Our target is a glutaredoxin family protein from Pallidibacillus, or possibly one domain of it, and our binder is a nanobody.

The target sequence: MVELILYAREGCHLCEEAELQLKVLQTSFPFNVKQIDIETDDQLNLKYGLSIPVIEYKGQVIQEGKIDTGKLILILQKIMEDNGCTI

The starting nanobody: QVQLVESGGGLVQAGGSLRLSCAASGITDDLLAMAWYRQDPGKQRALVARIWVDGVTSYDDSVKGRFTISRDNAKNTVHLQMNSLKPEDTAVYYCNAIDYDTLADYWGQGTQVTVSS

The site on the target is largely helical, running from Lys71 through Leu74, Ile75, Lys78 and Ile79 to Glu81 and Asp82. Beside it lie the strand residues Tyr57, Gln60 and Val61, and the loop residues Lys58 and Gly59. The nanobody meets this mix of greasy and charged side chains with its CDR loops and part of its framework. We number straight along each chain, without an antibody numbering scheme.

Every structure and every effect on binding here is computed, not measured. Each candidate makes one change to the running best, which begins as the starting nanobody.

## Ser58 to Thr

The Ser58 to Thr variant is thought to leave this binder less able to bind the target. In CDR2, the serine hydrogen-bonds to the target's Asp82 and rests against it. Threonine loses that hold and only grazes the target's Tyr57 and Lys58. The binder's Leu47 also comes off the target's Glu81, and its Trp52 comes off Lys78. Threonine still has a hydroxyl, so its extra methyl may be what upsets the fit. We keep serine.

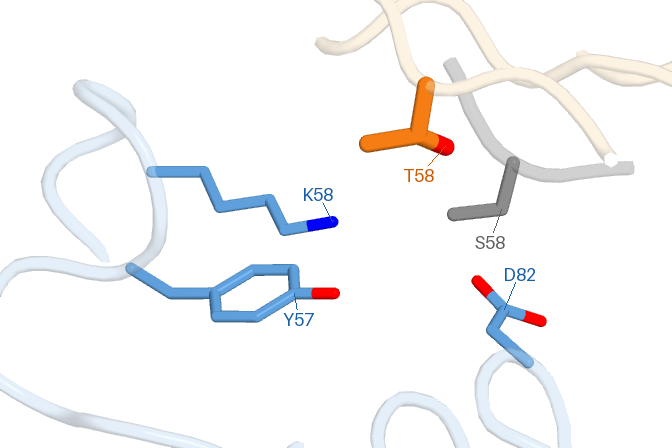
Ser58 to Thr beside the target's Tyr57, Lys58 and Asp82, with the old side chain gray, the new one orange and target residues blue. Each close-up shows one of several predicted models, with close polar atoms joined by dashes; a bond that most other predictions lack is treated as absent in the text.

## Asp101 to Arg

Asp101 to Arg is expected to weaken binding greatly. This CDR3 aspartate hydrogen-bonds through its backbone to the target's Lys71, while the arginine variant yields no reliable pose. Putting a positive charge near a lysine could be the trouble, though without a structure that is only an inference. Aspartate stays.

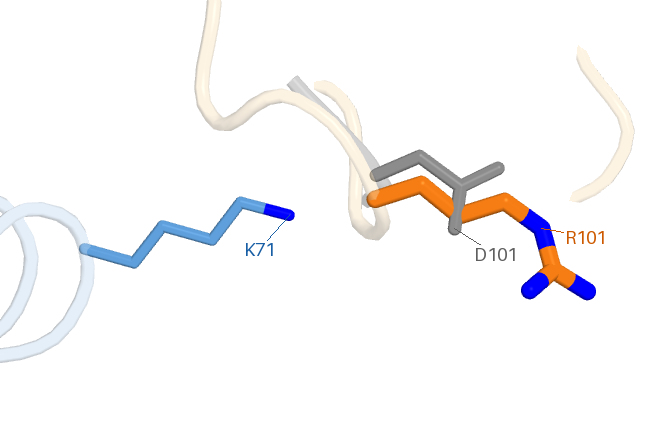
Asp101 to Arg, with the target's Lys71.

## Asp105 to Trp

Note that Asp105 to Trp is expected to weaken the complex with the target severely. Asp105, in CDR3, forms a salt bridge with the target's Lys78. Tryptophan is bulky and uncharged, so it cannot form that bridge, and the variant cannot be placed on the target with confidence. We leave this change behind.

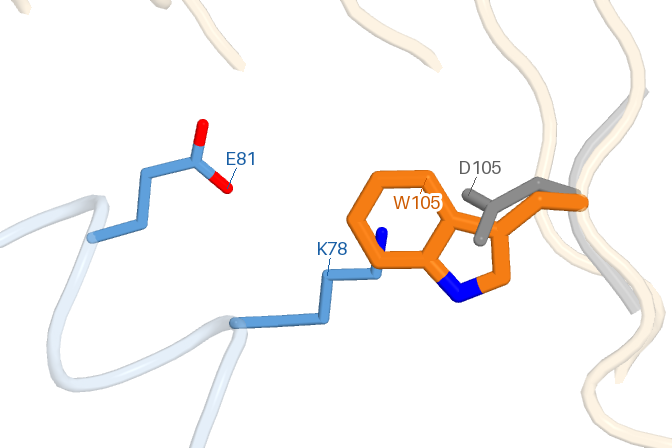
Asp105 to Trp, laid onto the earlier design's pose, with the target's Lys78 and Glu81.

## Val53 to Leu

The Val53 to Leu variant is thought to leave this binder better able to bind the target. Before and after, this CDR2 position makes a backbone hydrogen bond to the target's Gln60, so the contacts don't explain the gain. We carry Leu53 forward in the new running best.

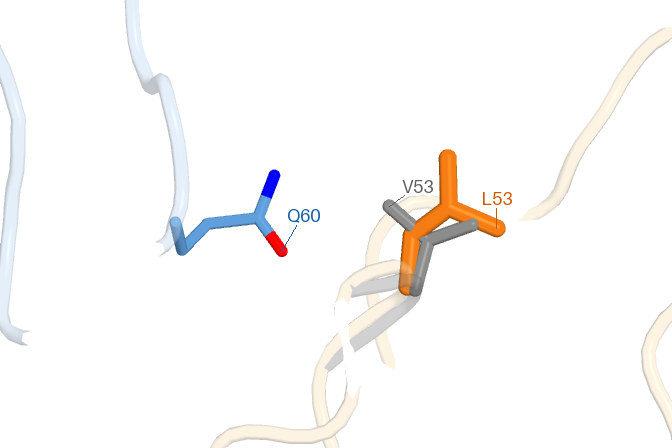
Val53 to Leu, with the target's Gln60.

## Leu53 to Lys

Leu53 to Lys is expected to leave binding about as it is. The backbone hydrogen bond to the target's Gln60 persists. Since a charged side chain does about as well as a greasy one, the position probably works mainly through its backbone. With nothing gained, we keep leucine.

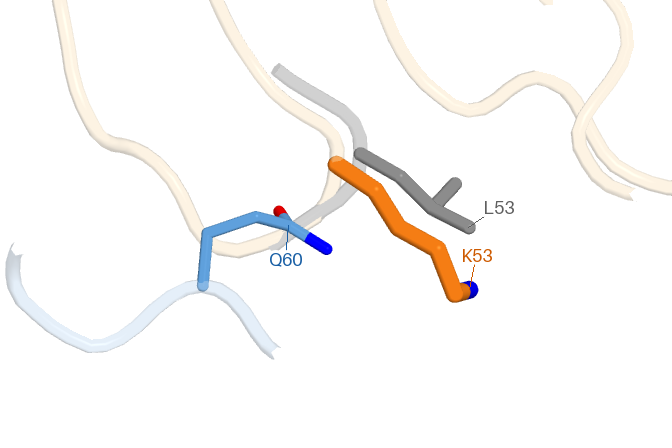
Leu53 to Lys, with the target's Gln60.

## Leu32 to His

Here, Leu32 to His is expected to weaken the complex considerably. From CDR1, leucine lies against the target's Ile75, a natural pairing of hydrocarbon side chains. Histidine leaves Ile75 and sits against the target's Gln60 and Ile62 instead. Its polar ring seems a poor substitute on that hydrophobic patch, and leucine stays.

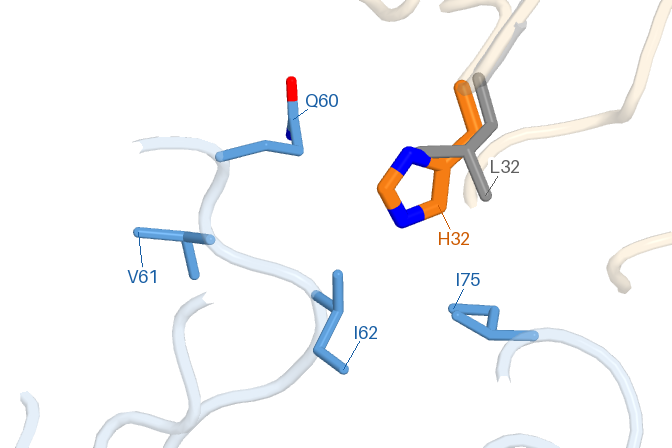
Leu32 to His, with the target's Gln60, Val61, Ile62 and Ile75.

## Arg50 to Ala

The Arg50 to Ala variant is thought to leave the binder far less able to bind. This CDR2 arginine forms salt bridges with the target's Glu81 and Asp82, and also leans on Asp82. Alanine has neither the reach nor the charge, and no dependable pose emerges. That acidic end of the site appears to need a positive partner, so we keep arginine.

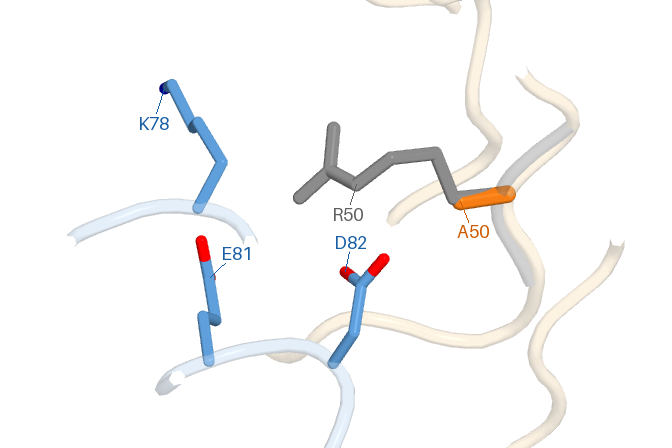
Arg50 to Ala, laid onto the earlier design's pose, with the target's Lys78, Glu81 and Asp82.

## Leu103 to Ile

Leu103 to Ile is expected to improve binding. Either side chain reaches from CDR3 to nestle against the target's Lys71, Leu74 and Ile75. With isoleucine, the binder's Arg50 also picks up contact with the target's Lys78. The two residues are isomers, so perhaps branching nearer the backbone seats the nanobody a little differently on the helix. Ile103 joins Leu53 in the running best.

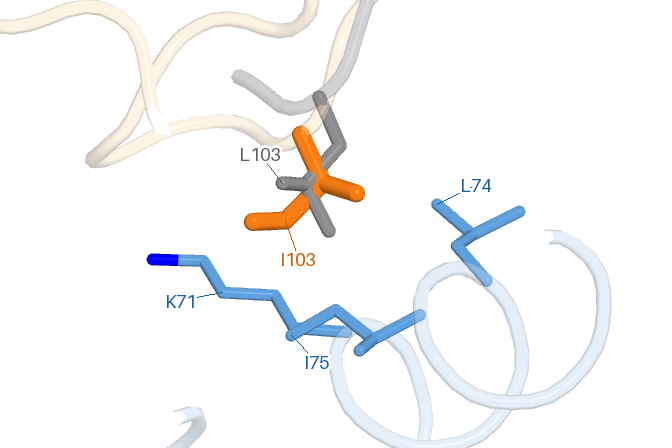
Leu103 to Ile, with the target's Lys71, Leu74 and Ile75.

## Thr102 to Tyr

Note that Thr102 to Tyr is expected to weaken the complex with the target. This CDR3 threonine only brushes the target's Lys71, and tyrosine finds no lasting contact at all. So small a difference hardly accounts for the loss, although the ring might disturb the loop around it. Threonine stays.

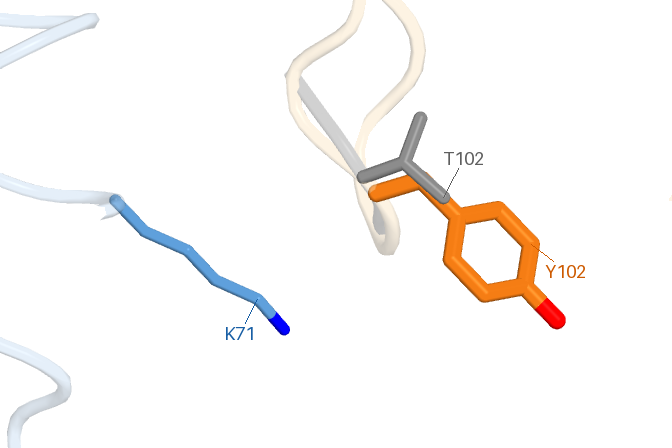
Thr102 to Tyr, with the target's Lys71.

## Trp52 to Ser

The Trp52 to Ser variant is thought to leave this binder much less able to bind the target. This CDR2 tryptophan spreads across the target's Gln60, Ile75, Lys78 and Ile79, and hydrogen-bonds to Asp82. With serine, the nanobody adopts a different pose, in which the small side chain just skims the target's Leu74. The broad ring probably anchors the whole arrangement, and we keep it.

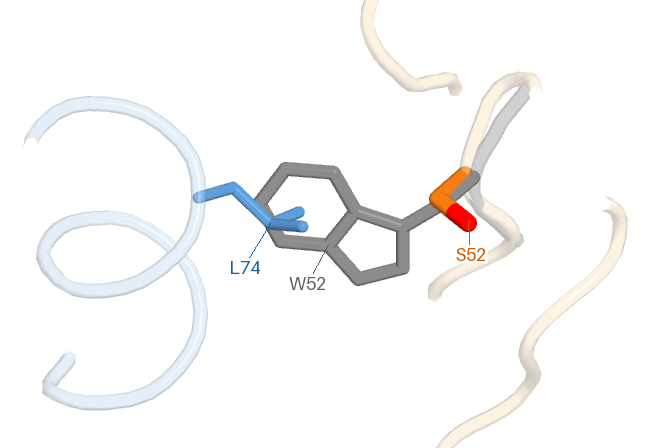
Trp52 to Ser, with the old binder laid onto the new pose and the target's Leu74 drawn.

## Asp54 to Val

Asp54 to Val is expected to weaken binding sharply. The aspartate, in CDR2, rests on the target's Gln60 and hydrogen-bonds to it through the backbone. With valine the pose shifts, and the residue lands on the target's Gly70, Ile73 and Leu74, while the binder's Trp52 loses touch with Lys78. Valine branches right beside the backbone, which may suit this spot in the loop poorly. We don't carry it forward.

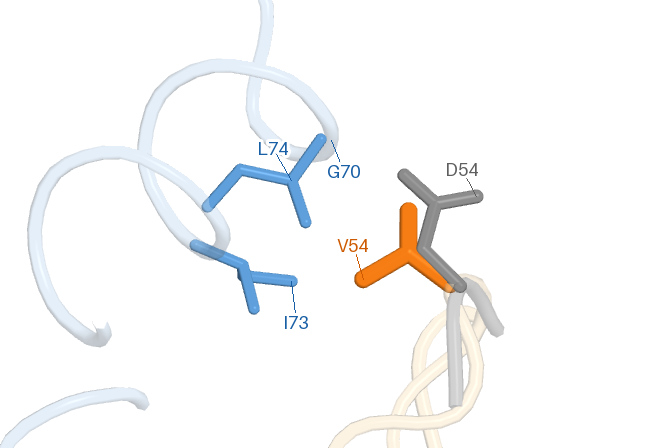
Asp54 to Val, with the old binder laid onto the new pose and the target's Gly70, Ile73 and Leu74 drawn.

## Asp101 to Tyr

Now, Asp101 to Tyr is expected to leave the complex essentially unchanged. Tyrosine keeps the backbone hydrogen bond to the target's Lys71. So neither a negative charge nor a small side chain seems necessary here, which fits the idea that arginine suffers for its positive charge. The running best keeps aspartate.

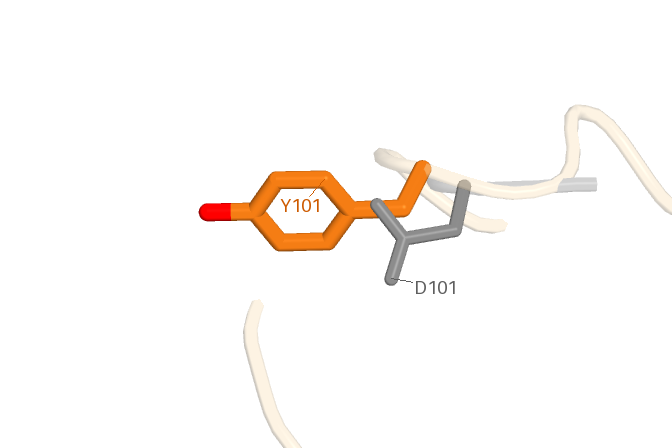
Asp101 to Tyr, with no target residue near enough to be drawn.

## Leu32 to Thr

The Leu32 to Thr variant is thought to leave the binder far less able to bind. In the running best, leucine touches the target's Gln60 as well as Ile75. Threonine, shorter and more polar, holds no steady contact with the target. Taken with histidine, this suggests the position needs a hydrophobic side chain long enough to reach Ile75. Leucine stays.

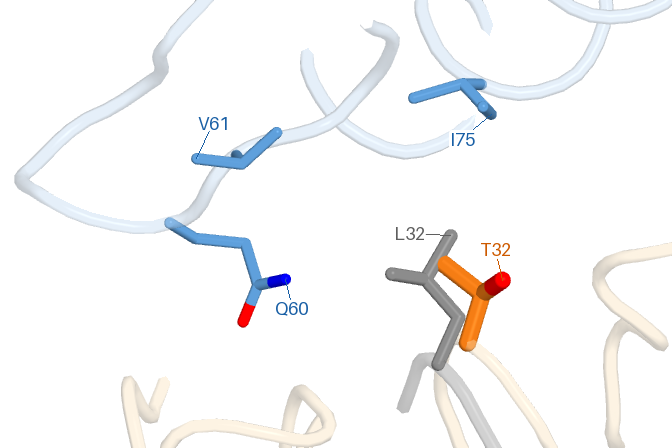
Leu32 to Thr, with the target's Gln60, Val61 and Ile75.

## Asp105 to Tyr

Asp105 to Tyr is expected to weaken binding greatly. Tyrosine offers a hydroxyl, but no charge to preserve the salt bridge with the target's Lys78, and no trustworthy pose results. Both replacements tried here remove charge and add bulk, so we can't separate the two effects. We keep aspartate.

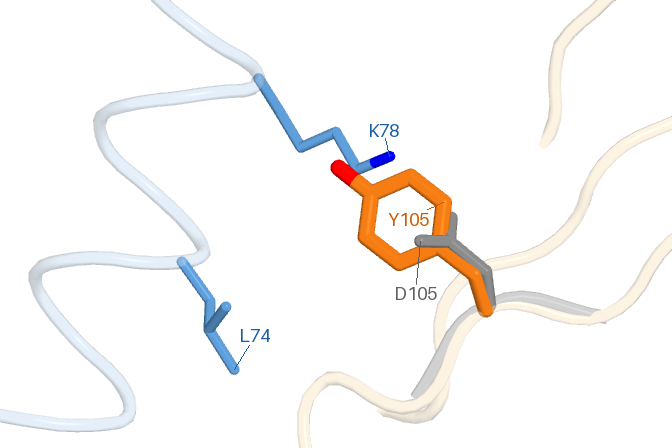
Asp105 to Tyr, laid onto the earlier design's pose, with the target's Leu74 and Lys78.

## Trp52 to Tyr

Note that Trp52 to Tyr is expected to weaken the complex severely. Where tryptophan spans the target's Gln60 and the helix, and bonds to Asp82, tyrosine gives no pose we can rely on. Being aromatic is apparently not enough. The site may need both the breadth of the indole and the particular placement of its hydrogen-bond donor. Tryptophan stays.

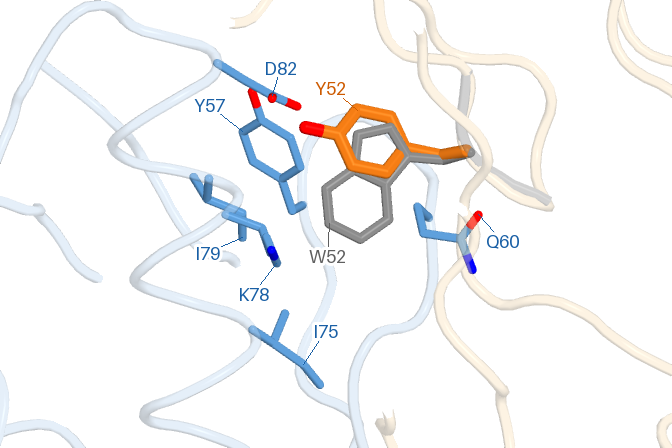
Trp52 to Tyr, laid onto the earlier design's pose, with the target's Tyr57, Gln60, Ile75, Lys78, Ile79 and Asp82.

## Asp54 to Ile

The Asp54 to Ile variant is thought to leave this binder much less able to bind the target. Aspartate's backbone bond and snug contact with the target's Gln60 give way to an uncertain pose. Isoleucine, like valine, is hydrophobic and branched at its beta carbon, and either trait could be responsible. We set it aside.

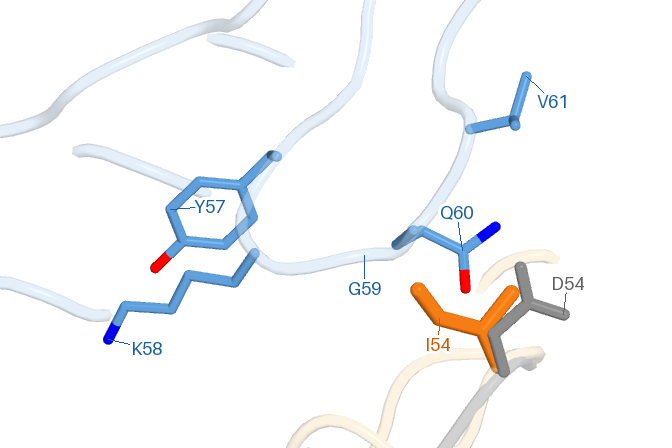
Asp54 to Ile, laid onto the earlier design's pose, with the target's Tyr57, Lys58, Gly59, Gln60 and Val61.

## Ile103 to Trp

Ile103 to Trp is expected to weaken binding substantially. Tryptophan still touches the target's Lys71 and Ile75, but gives up Leu74 and extends to Gln63 and Leu72. Reaching new neighbors doesn't help here, perhaps because the ring is too large to settle where leucine and isoleucine sit. We keep isoleucine.

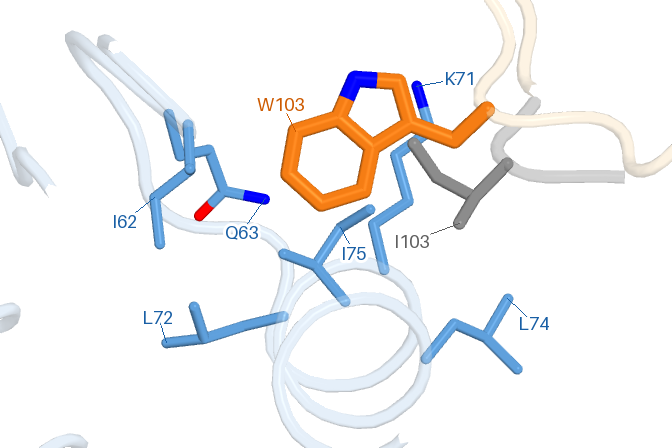
Ile103 to Trp, with the target's Ile62, Gln63, Lys71, Leu72, Leu74 and Ile75.

## Asp54 to Ala

Here, Asp54 to Ala is expected to strengthen the complex with the target. Alanine retains both the backbone hydrogen bond and the close contact with the target's Gln60, so the contacts alone don't explain the gain. The negative charge is evidently dispensable, which points to branching or hydrophobic bulk as the likely problem with valine and isoleucine. Ala54 goes into the running best.

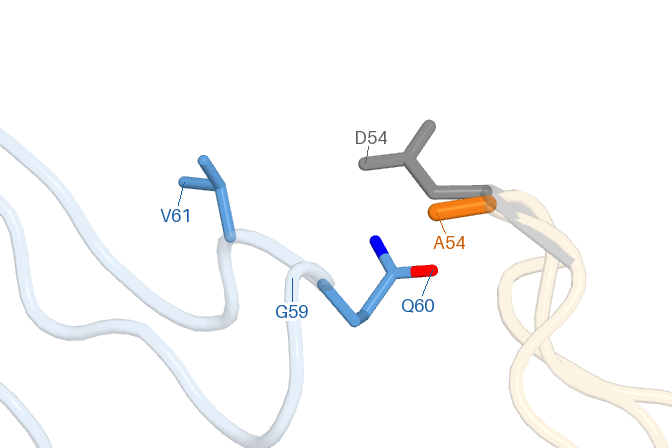
Asp54 to Ala, with the target's Gly59, Gln60 and Val61.

## The resulting design

The best design overall carries Val53 to Leu, Leu103 to Ile and Asp54 to Ala. It is predicted to bind far better than the starting nanobody, and its interface is modelled with confidence.

Its sequence: QVQLVESGGGLVQAGGSLRLSCAASGITDDLLAMAWYRQDPGKQRALVARIWLAGVTSYDDSVKGRFTISRDNAKNTVHLQMNSLKPEDTAVYYCNAIDYDTIADYWGQGTQVTVSS

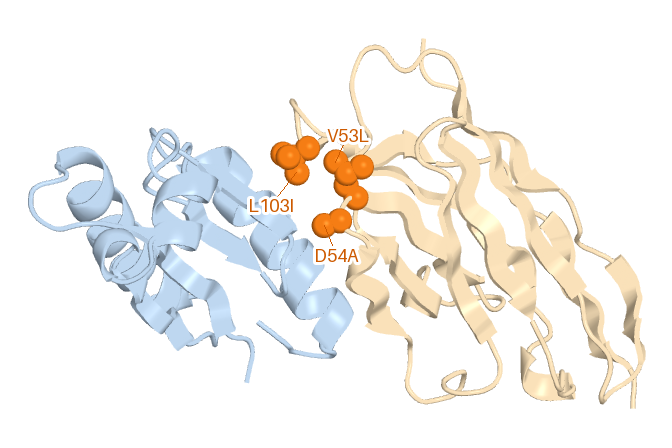
The whole final complex, with the target pale blue, the binder pale orange and the side chains that differ from the start as orange spheres.

## What this target wants

The predictions favor a hydrophobic center flanked by matched charges. At the center, the binder's Trp52, Leu32 and Ile103 gather around the target's Ile75. Position 52 wants tryptophan, as neither serine nor tyrosine stands in for it. Position 32 favors leucine over histidine or threonine, and position 103 favors isoleucine over leucine, with tryptophan to be avoided.

Around that center, the predictions favor keeping the binder's positive Arg50 opposite the target's Glu81 and Asp82, and its negative Asp105 opposite Lys78. Its Ser58 serves the target's Asp82 better than threonine does. The binder's Tyr37, Leu47, Val56 and Ile98 also make contact, but go untested.

Elsewhere, the binder's backbone makes the hydrogen bonds. Facing the target's Gln60, position 53 does better with leucine or lysine than with valine, and position 54 favors a small alanine, with valine and isoleucine to be avoided. Near the target's Lys71, position 101 accepts aspartate or tyrosine but not arginine, and position 102 prefers threonine to tyrosine. Overall, the predictions favor preserving the tryptophan and the salt bridges while making modest adjustments to side-chain shape around them.